Side-chain substitutions in a minibinder against an HNH endonuclease

The target is an HNH endonuclease from Enterobacterales, possibly a single domain of the protein.

Target sequence: MALTAIRIPESDYLNECFYYEQKTGELFWKHRPLKHFSSSSMQKQLNTRFAGKPAGAFIKTKTGAYRIVRLDGVIYYAHRLIFKMVNGVEPEVVDHIDGNTTNNRIENLRSCTNQDNSKNARLSKTNTSGHTGVSWSHQKKKWWANIVINAKQIYLGSFTDFNKAVEARRNAEIKYGFHDNHGKNRTRFTGETGNER

Starting binder sequence: MEFVLFEMVSIVNQMKALDLDPDEFVELLSQNVDEDIREEYRQLLEAGEEYKEAVRKSDVSEEDWRKYLQAIEILRRLLAQ

Structure prediction before any mutation:
């Protein structure tokens, strides 16, 4: 069976929709701009109803209570939105480190690593890959590499070999003039590229 | 008709993306939609029933056809309340 994952909106759009309060893990609706709506009447109606208020509601499932959010007619798990808002990448599986599914603080959220079926039948409490811009896709069984240049995410490819994904990221860092001291030596936008270089 | 098929398949895709079974998903919808959204679902169900034969005769995949039928059942259950 082919599962079609619902695509999470881009982090720039999410940040126009929501304010994320890191100390509580809560999402709040922002006052959304007109470009999000088909009309100013719709904008006024929804902003009057929601702006400044907590986003979403809790639902109880067989595995726990989760906060869900309806955005533009699509229902999302809040922790998946939060992960993408903070990390800028589409997550595959996002888990709660402490097992409390109502705790959506970013330090309690991780992308699940499934390194070995026989070795890791339960979720690991370690960090994800430990490498910036390299994450595991549980659905595709591949490592994704990416780099953010001037607030734009550039996909470097996907790899079955973890070391290849790390190499692709490191090569991109060299090509685009990245240093370990990010935030101070940002390069300008250089465009999209394939996997390694 | 094409948009009705797309919308119906999207309902089941949402359920699967949330990792919910149909009972859980109907409960989620019943607790988390207002009357405006319920009316949109009512209109979608009515269109889905009307176009059912036409969708089946189209080049729809068996997977999407199964999802279409499942979405009809989900909406029937939701709106029966």
């Amino acid at each position: 069976m082919a599962l079609t994952a619902i695509r999470i909106p881009e982090s720039d759009y999410l940040n126009e929709c929501f304010y994320y309060e890191q100390k509580t893990g809560e999402l709040f609706w922002k006052h959304r701009p007109l470009k999000h709506f088909s009309s100013s009447s719709m904008q006024k109606q929804l902003n009057t109803r929601f702006a400044g208020k907590p986003a979403g509601a809790f639902i109880k499932t067989k595995t726990g209570a989760y906060r869900i959010v309806r955005l533009d007619g699509v229902i999302y798990y809040a922790h998946r939105l939060i992960f993408k808002m903070v990390n800028g990448v589409e997550p595959e599986v996002v888990d709660h480190i402490d097992g409390n599914t109502t705790n959506n603080r970013i330090e309690n959220l991780r992308s699940c690593t499934n390194q070995d079926n026989s070795k890791n039948a339960r979720l690991s409490k370690t960090n994800t890959s430990g490498h910036t811009g390299v994450s595991w896709s549980h659905q595709k069984k591949k490592w994704w590499a990416n780099i953010v240049i001037n607030a734009k995410q550039i996909y470097l490819g996907s790899f079955t070999d973890f070391n290849k994904a790390v190499e692709a990221r490191r090569n991109a860092e060299i090509k685009y003039g990245f240093h370990d001291n990010h935030g101070k030596n940002r390069t300008r936008f250089t465009g999209e590229t394939g996997n390694e270089r | 008709m094409e948009f009705v098929l797309f919308e119906m398949v999207s309902i089941v895709n949402q359920m699967k993306a949330l990792d919910l079974d149909p009972d859980e998903f109907v409960e989620l919808l019943s607790q988390n939609v207002d009357e405006d959204i319920r009316e949109e679902y009512r209109q979608l169900l009515e269109a889905g029933e009307e176009y059912k034969e036409a969708v089946r005769k189209s080049d729809v995949s068996e997977e999407d056809w199964r999802k279409y039928l499942q979405a009809i059942e989900i909406l029937r259950r939701l709106l029966a309340q």

All structures here are computed, and every change in binding reflects how a structure prediction model rates a variant's interface rather than any measurement.

The first candidate is Asn13Thr, in the binder's first helix, and its predicted affinity is lower than that of the starting design. Threonine is polar like asparagine but branches close to the backbone, which tends to suit helices less well. Neither version settles into a reliable position on the target, so contacts cannot explain the difference. The starting design remains the current lead.

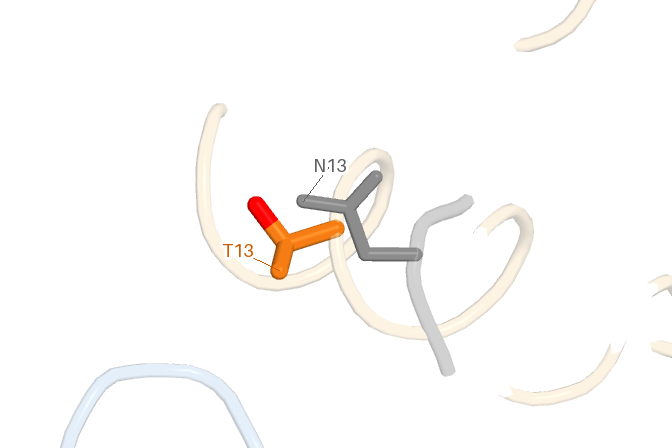
Asn13Thr, with no target residue near enough to draw; close-ups show the old side chain in gray, the new one in orange and target residues in blue. Here and below, any dashes link polar atoms that lie close in one sampled model; some don't hold up in repeat predictions, and the text doesn't count them.

Leu18Arg, further along the same helix, is predicted to be harmful. It trades a hydrophobic side chain for a long, positively charged one. The binder's placement is still uncertain, so the loss cannot be tied to any target residue, and leucine stays.

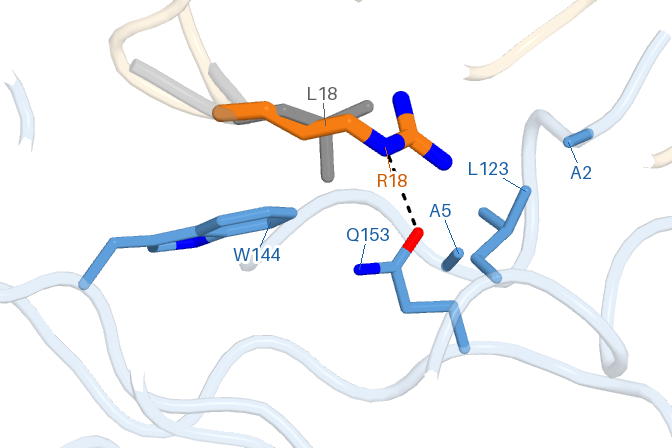
Leu18Arg, with the old binder overlaid on the new pose and target residues Ala2, Ala5, Leu123, Trp144 and Gln153 drawn.

With Phe6Glu, near the start of the first helix, predicted affinity is higher. The binder now takes up a defined position, with the new glutamate resting against the target's Leu3. A leucine offers nothing to a negative charge, so this contact hardly explains the gain; removing a large aromatic group may simply help one arrangement win out. This candidate becomes the current lead.

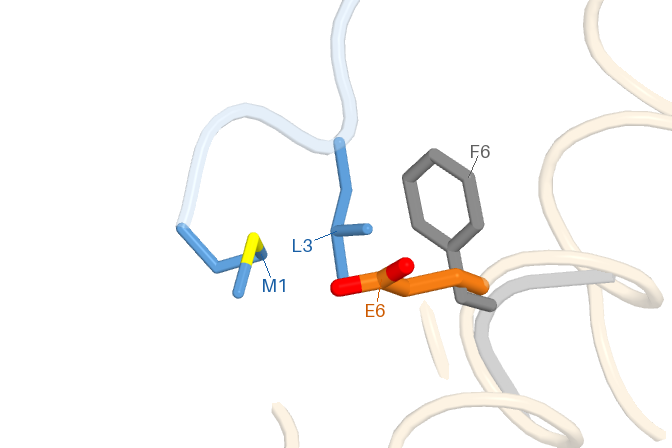
Phe6Glu beside the target's Met1 and Leu3.

Asn32Leu, in the second helix, is predicted to be helpful and is carried forward. Asparagine only grazes the target's Ala57, Ile59, Ile68 and Arg70, whereas leucine sits against Ile68 and Ile75. These strand residues form a greasy surface that plausibly suits a hydrocarbon better than an amide. The pose also shifts: the binder's Phe25 meets Ile75 as its Gln14 stops resting there, and its Glu40 forms a salt bridge with the target's Arg70.

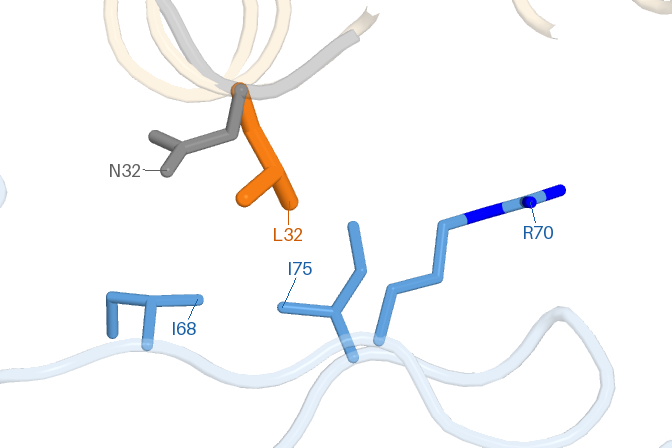
Asn32Leu with the target's Ile68, Arg70 and Ile75, the old binder overlaid on the new pose.

Glu40Asp, in the third helix, lowers predicted affinity. Aspartate keeps the negative charge but is one carbon shorter, and it has no steady target partner in place of the salt bridge to Arg70. The pose moves, and the binder's Phe25 comes off the target's Ile75. Reach seems to matter as well as charge, and the current lead keeps its glutamate.

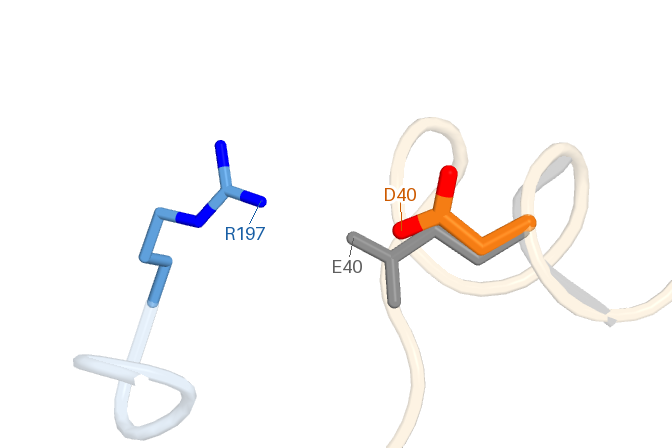
Glu40Asp with the target's Arg197, the old binder overlaid on the new pose.

Predicted affinity is higher for Leu78Phe, in the fourth helix. Neither side chain makes lasting contact with the target, so the effect is presumably indirect, perhaps through the way the binder's helices fit together. The pose adjusts so that the binder's Glu6 lies against the target's Leu3, while its Asn13 and Asp64 hydrogen-bond to the target backbone at Thr4 and Leu3, respectively. Phe78 joins Glu6 and Leu32 in the current lead.

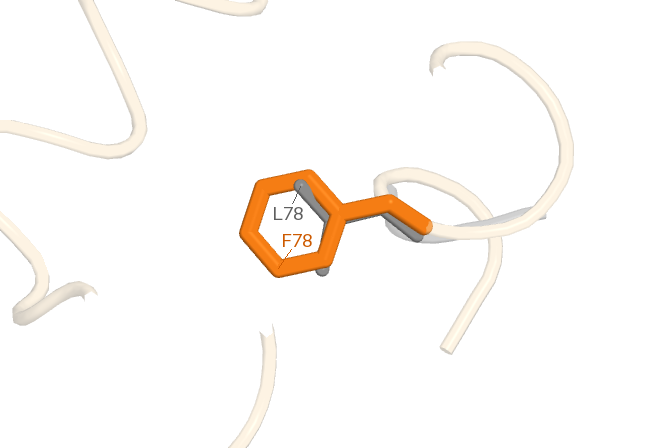
Leu78Phe, with no target residue close enough to be shown.

Leu32Asn restores the original residue in the second helix, and predicted affinity is much lower. Asparagine still touches the target's Ile68 but gives up Ile75. The binder's Gln31 also leaves the target's Ile59, and its Asp64 trades the hydrogen bond to Leu3 for simple contact. A new bond from the binder's Glu24 to the backbone of the target's Lys62 does not compensate. The reversal supports a need for hydrophobic contact here, and Leu32 stays.

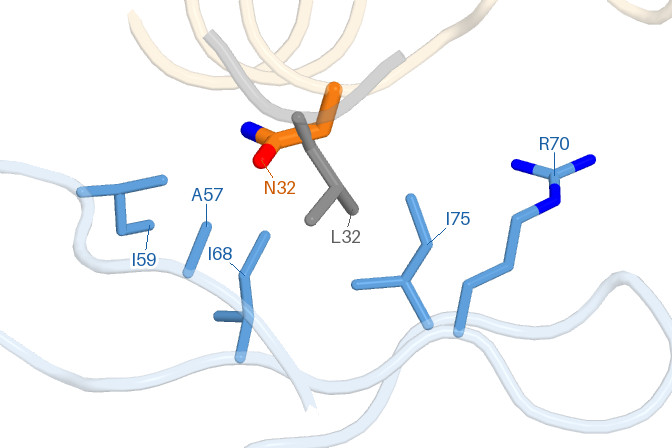
Leu32Asn among the target's Ala57, Ile59, Ile68, Arg70 and Ile75.

Leu32His, at the same position, is predicted to be very harmful. The binder adopts a different pose, in which histidine lies against the target's Leu3 and hydrogen-bonds to Tyr77, away from Ile68 and Ile75. Like asparagine, this polar ring seems a poor match for the isoleucines that leucine covers. The current lead is unchanged.

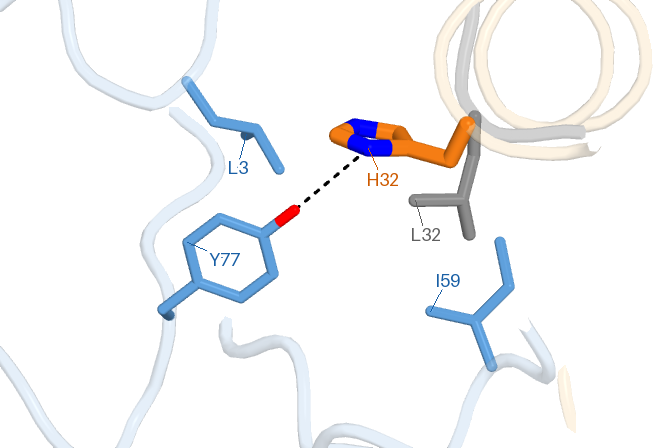
Leu32His with the target's Leu3, Ile59 and Tyr77, the old binder overlaid on the new pose.

Asp21Glu, in the loop between the first two helices, gives lower predicted affinity. Aspartate forms a salt bridge with Lys62 in a target loop, but glutamate only brushes that lysine. The charge is the same, so the extra carbon probably puts the acid group out of position. Asp21 is retained.

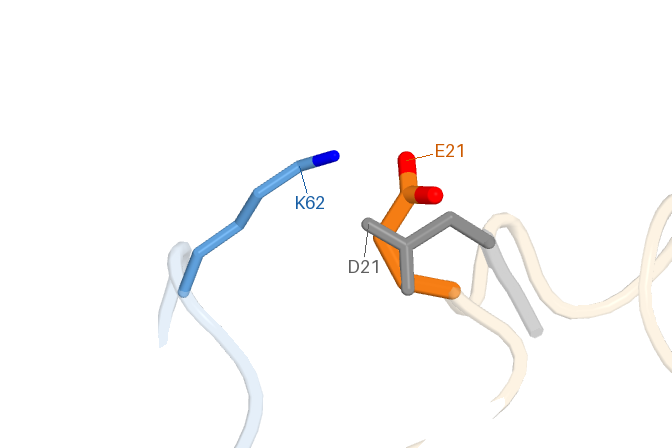
Asp21Glu next to the target's Lys62.

For Tyr41Gln, in the third helix, predicted affinity falls sharply. Tyrosine hydrogen-bonds to the target's Arg70, and with glutamine the binder no longer has a dependable pose at all. Glutamine can form hydrogen bonds too, which suggests that the length or rigid ring of tyrosine is what counts. The current lead keeps Tyr41.

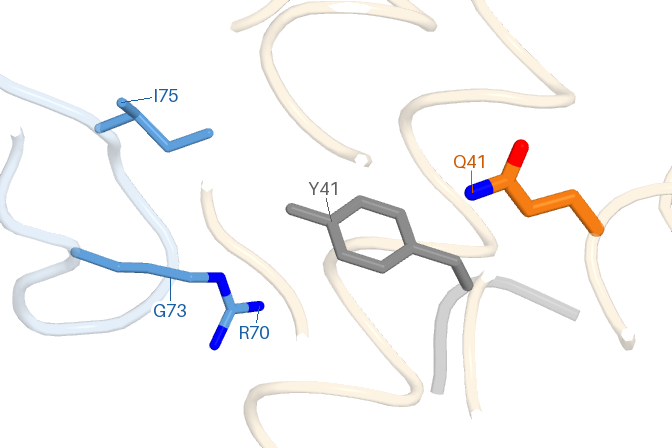
Tyr41Gln with the target's Arg70, Gly73 and Ile75, the variant overlaid on the earlier design's pose.

Ser61Lys, in the loop before the fourth helix, is predicted to be strongly harmful and is dropped. Serine lightly touches the target's Met1 and Ala2, while lysine finds no stable partner. Although the binder's Glu24 gains the bond to Lys62's backbone, its Asn13, Gln31 and Glu40 lose their links to the target's Thr4, Ile59 and Arg70, respectively. Serine's faint contact cannot account for such widespread losses; a long, charged side chain may disturb the loop itself.

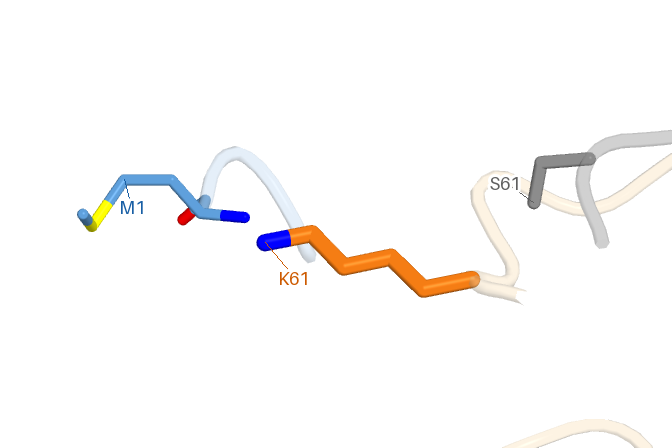
Ser61Lys near the target's Met1, the old binder overlaid on the new pose.

Gln14Trp, in the first helix, leaves predicted affinity far lower. Glutamine fits against the target's Ile6 and Val74 and hydrogen-bonds to the backbone of Ile75. Tryptophan ends up on the target's Ala57 and Ile59, with the binder in another pose altogether. Its bulky ring probably cannot fit where the slender amide reaches the strand's backbone, so Gln14 stays.

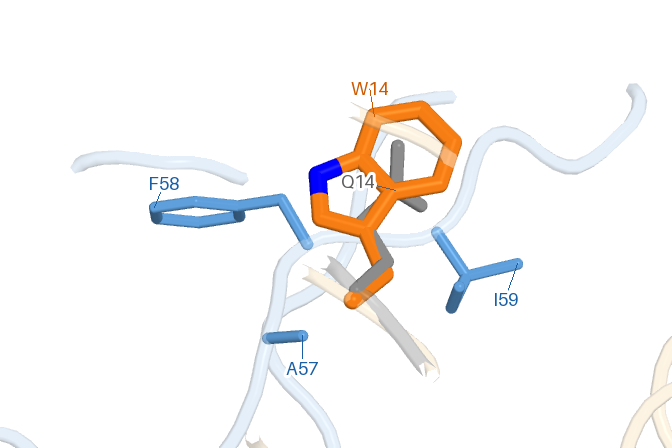
Gln14Trp with the target's Ala57, Phe58 and Ile59, the old binder overlaid on the new pose.

Ile37Arg, in the third helix, is predicted to be very harmful. Isoleucine leans on the target's Arg70, and arginine does too, but it brings a second positive charge close by, making repulsion a likely cause. The binder's Glu24 gains contacts with the target's Thr61 and Lys62, while its Glu6, Asn13 and Gln31 lose theirs with Leu3, Thr4 and Ile59. The current lead retains isoleucine.

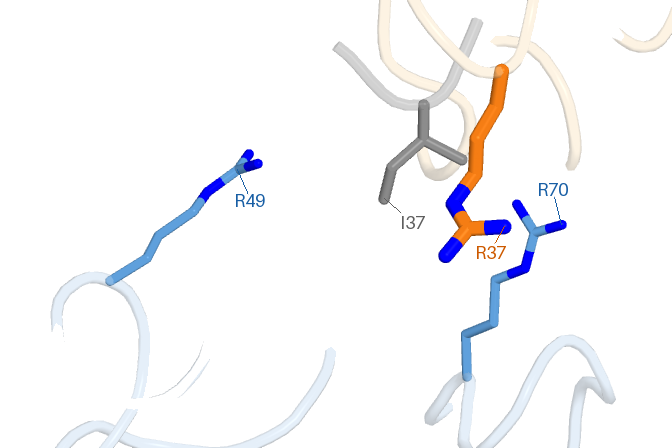
Ile37Arg alongside the target's Arg49 and Arg70.

Asn13Ser, in the first helix, is predicted to be harmless, leaving affinity about the same. Serine maintains contact with the target's Ile6 but lacks asparagine's hydrogen bond to the Thr4 backbone, so that bond appears to contribute little. The earlier threonine result came from a binder with no settled pose and is hard to compare. With no clear gain, Asn13 stays.

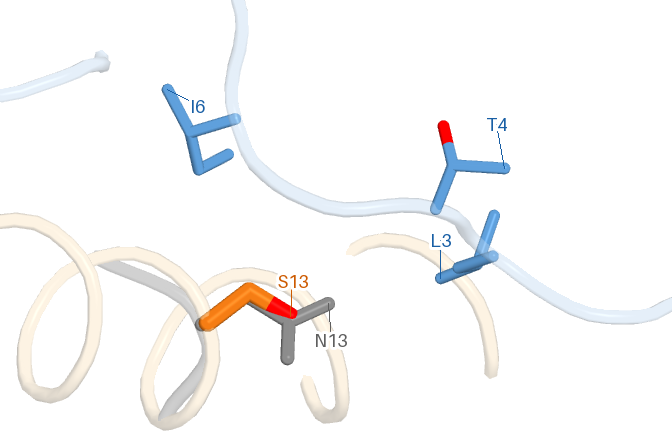
Asn13Ser beside the target's Leu3, Thr4 and Ile6.

Leu28Ala, in the second helix, raises predicted affinity. Leucine touches the target's Ile59, Ile68 and Ile75, and alanine keeps only Ile59. However, the binder's Leu32 now reaches the target's Gly56, and its Glu24 moves from resting on Lys62 to resting on Thr61 and hydrogen-bonding to Lys62's backbone. The binder's Asn13 loses its bond to Thr4, and its Glu40 loses the salt bridge to Arg70. A smaller side chain may let the helix seat better against the target strands. Ala28 enters the current lead.

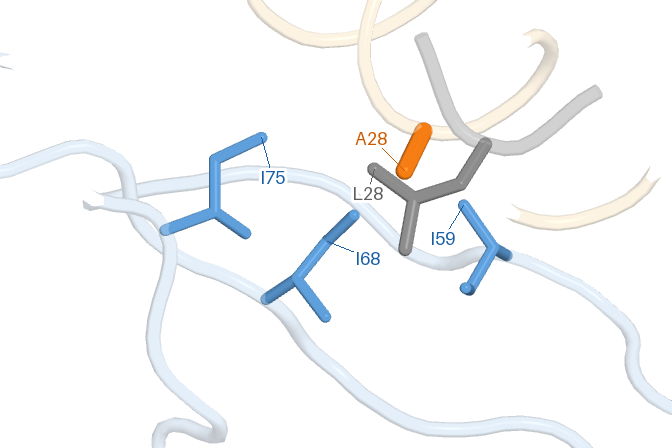
Leu28Ala facing the target's Ile59, Ile68 and Ile75.

With Glu40Val, in the third helix, predicted affinity is much lower. Glutamate by now only skims the target's Arg70, and valine makes no consistent contact. The binder also loses Asp21's salt bridge to the target's Lys62 and Tyr41's close fit against Arg70. The local contact hardly explains so large a drop, but both valine and aspartate are shorter and less helix-friendly than glutamate, which may help position this helix near the arginine. Glu40 remains.

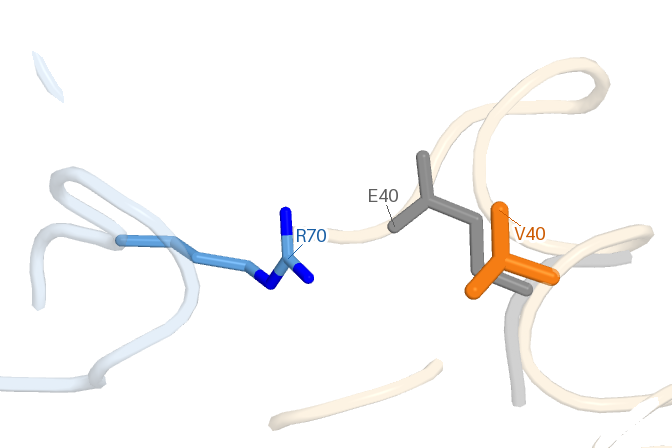
Glu40Val near the target's Arg70.

Glu24His, in the second helix, is predicted to be highly harmful and is set aside. Glutamate lies along the target's Thr61 and hydrogen-bonds to the backbone of Lys62, whereas histidine makes only glancing contact with Lys60 and Thr61. The pose shifts, separating the binder's Asn13 from the target's Ile6 and its Leu20 from Thr61. A flexible acid probably suits this lysine-flanked spot better than a stiff, mostly neutral ring.

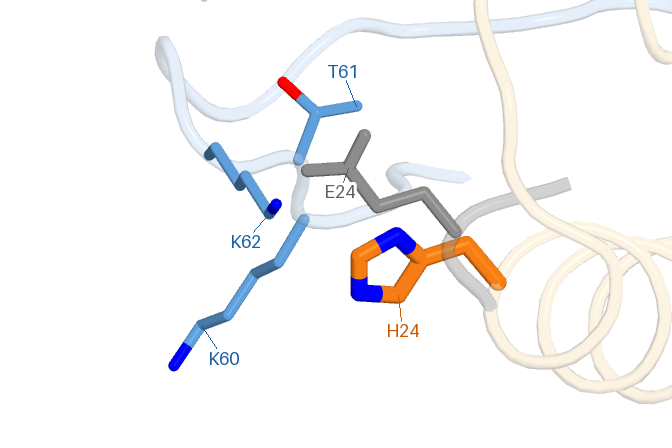
Glu24His with the target's Lys60, Thr61 and Lys62.

Leu20Met, in the loop after the first helix, is predicted to be harmless, with no real change in affinity. Leucine contacts the target's Ile59 and Thr61; methionine keeps Ile59 and exchanges Thr61 for Tyr77. Either hydrophobic side chain seems able to fill this space, and the current lead keeps leucine.

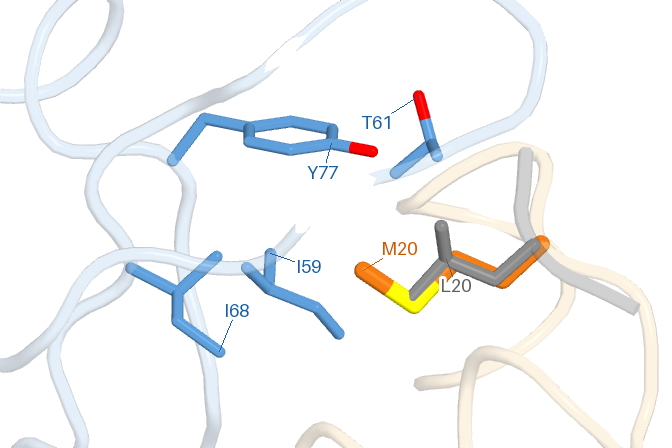
Leu20Met among the target's Ile59, Thr61, Ile68 and Tyr77.

The best design overall is Phe6Glu/Leu28Ala/Asn32Leu/Leu78Phe. Its predicted affinity is far higher than that of the starting design, and its interface is modelled with confidence.

Final binder sequence: MEFVLEEMVSIVNQMKALDLDPDEFVEALSQLVDEDIREEYRQLLEAGEEYKEAVRKSDVSEEDWRKYLQAIEILRRFLAQ

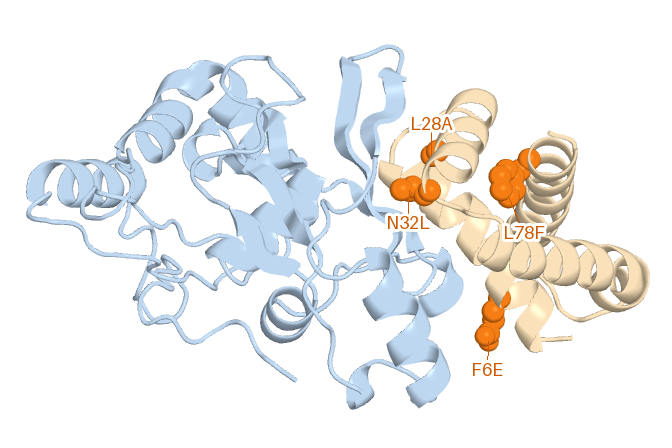
The final complex, with the target in pale blue, the binder in pale orange and side chains that differ from the start as orange spheres.

The predictions favor a binder that covers the target's hydrophobic strand surface around Ile59, Ile68 and Ile75. Leucine at binder position 32 is central, alanine is preferred to leucine at 28, and leucine or methionine serves at 20. In the final model, the binder's Phe25 rests on Ile75 and its Gln31 on Ile59, while its Leu18 lies along Ile75, Tyr76 and Tyr77. The binder's Gln14 bonds to the backbone of Ile75, and its Val9, Asn13 and Ala17 cover the target's Leu3 and Ile6.

Around that core, the predictions favor acidic and hydrogen-bonding side chains of the right length facing the target's positive charges: Asp21 and Glu24 at Lys62, and Tyr41, with Glu40 nearby, at Arg70. The binder's Asp34 and Asp36 also pair with the target's Arg49, though neither was varied. Glu6 and Phe78 are favored despite having no steady target contact in the final model.

The changes to avoid, by the same predictions, are a polar residue at binder position 32, a bulky ring at 14, histidine at 24, glutamine at 41, and a positive charge at 37 or 61. Even keeping the charge is not enough at 21 and 40, where exchanging aspartate and glutamate lowers predicted affinity.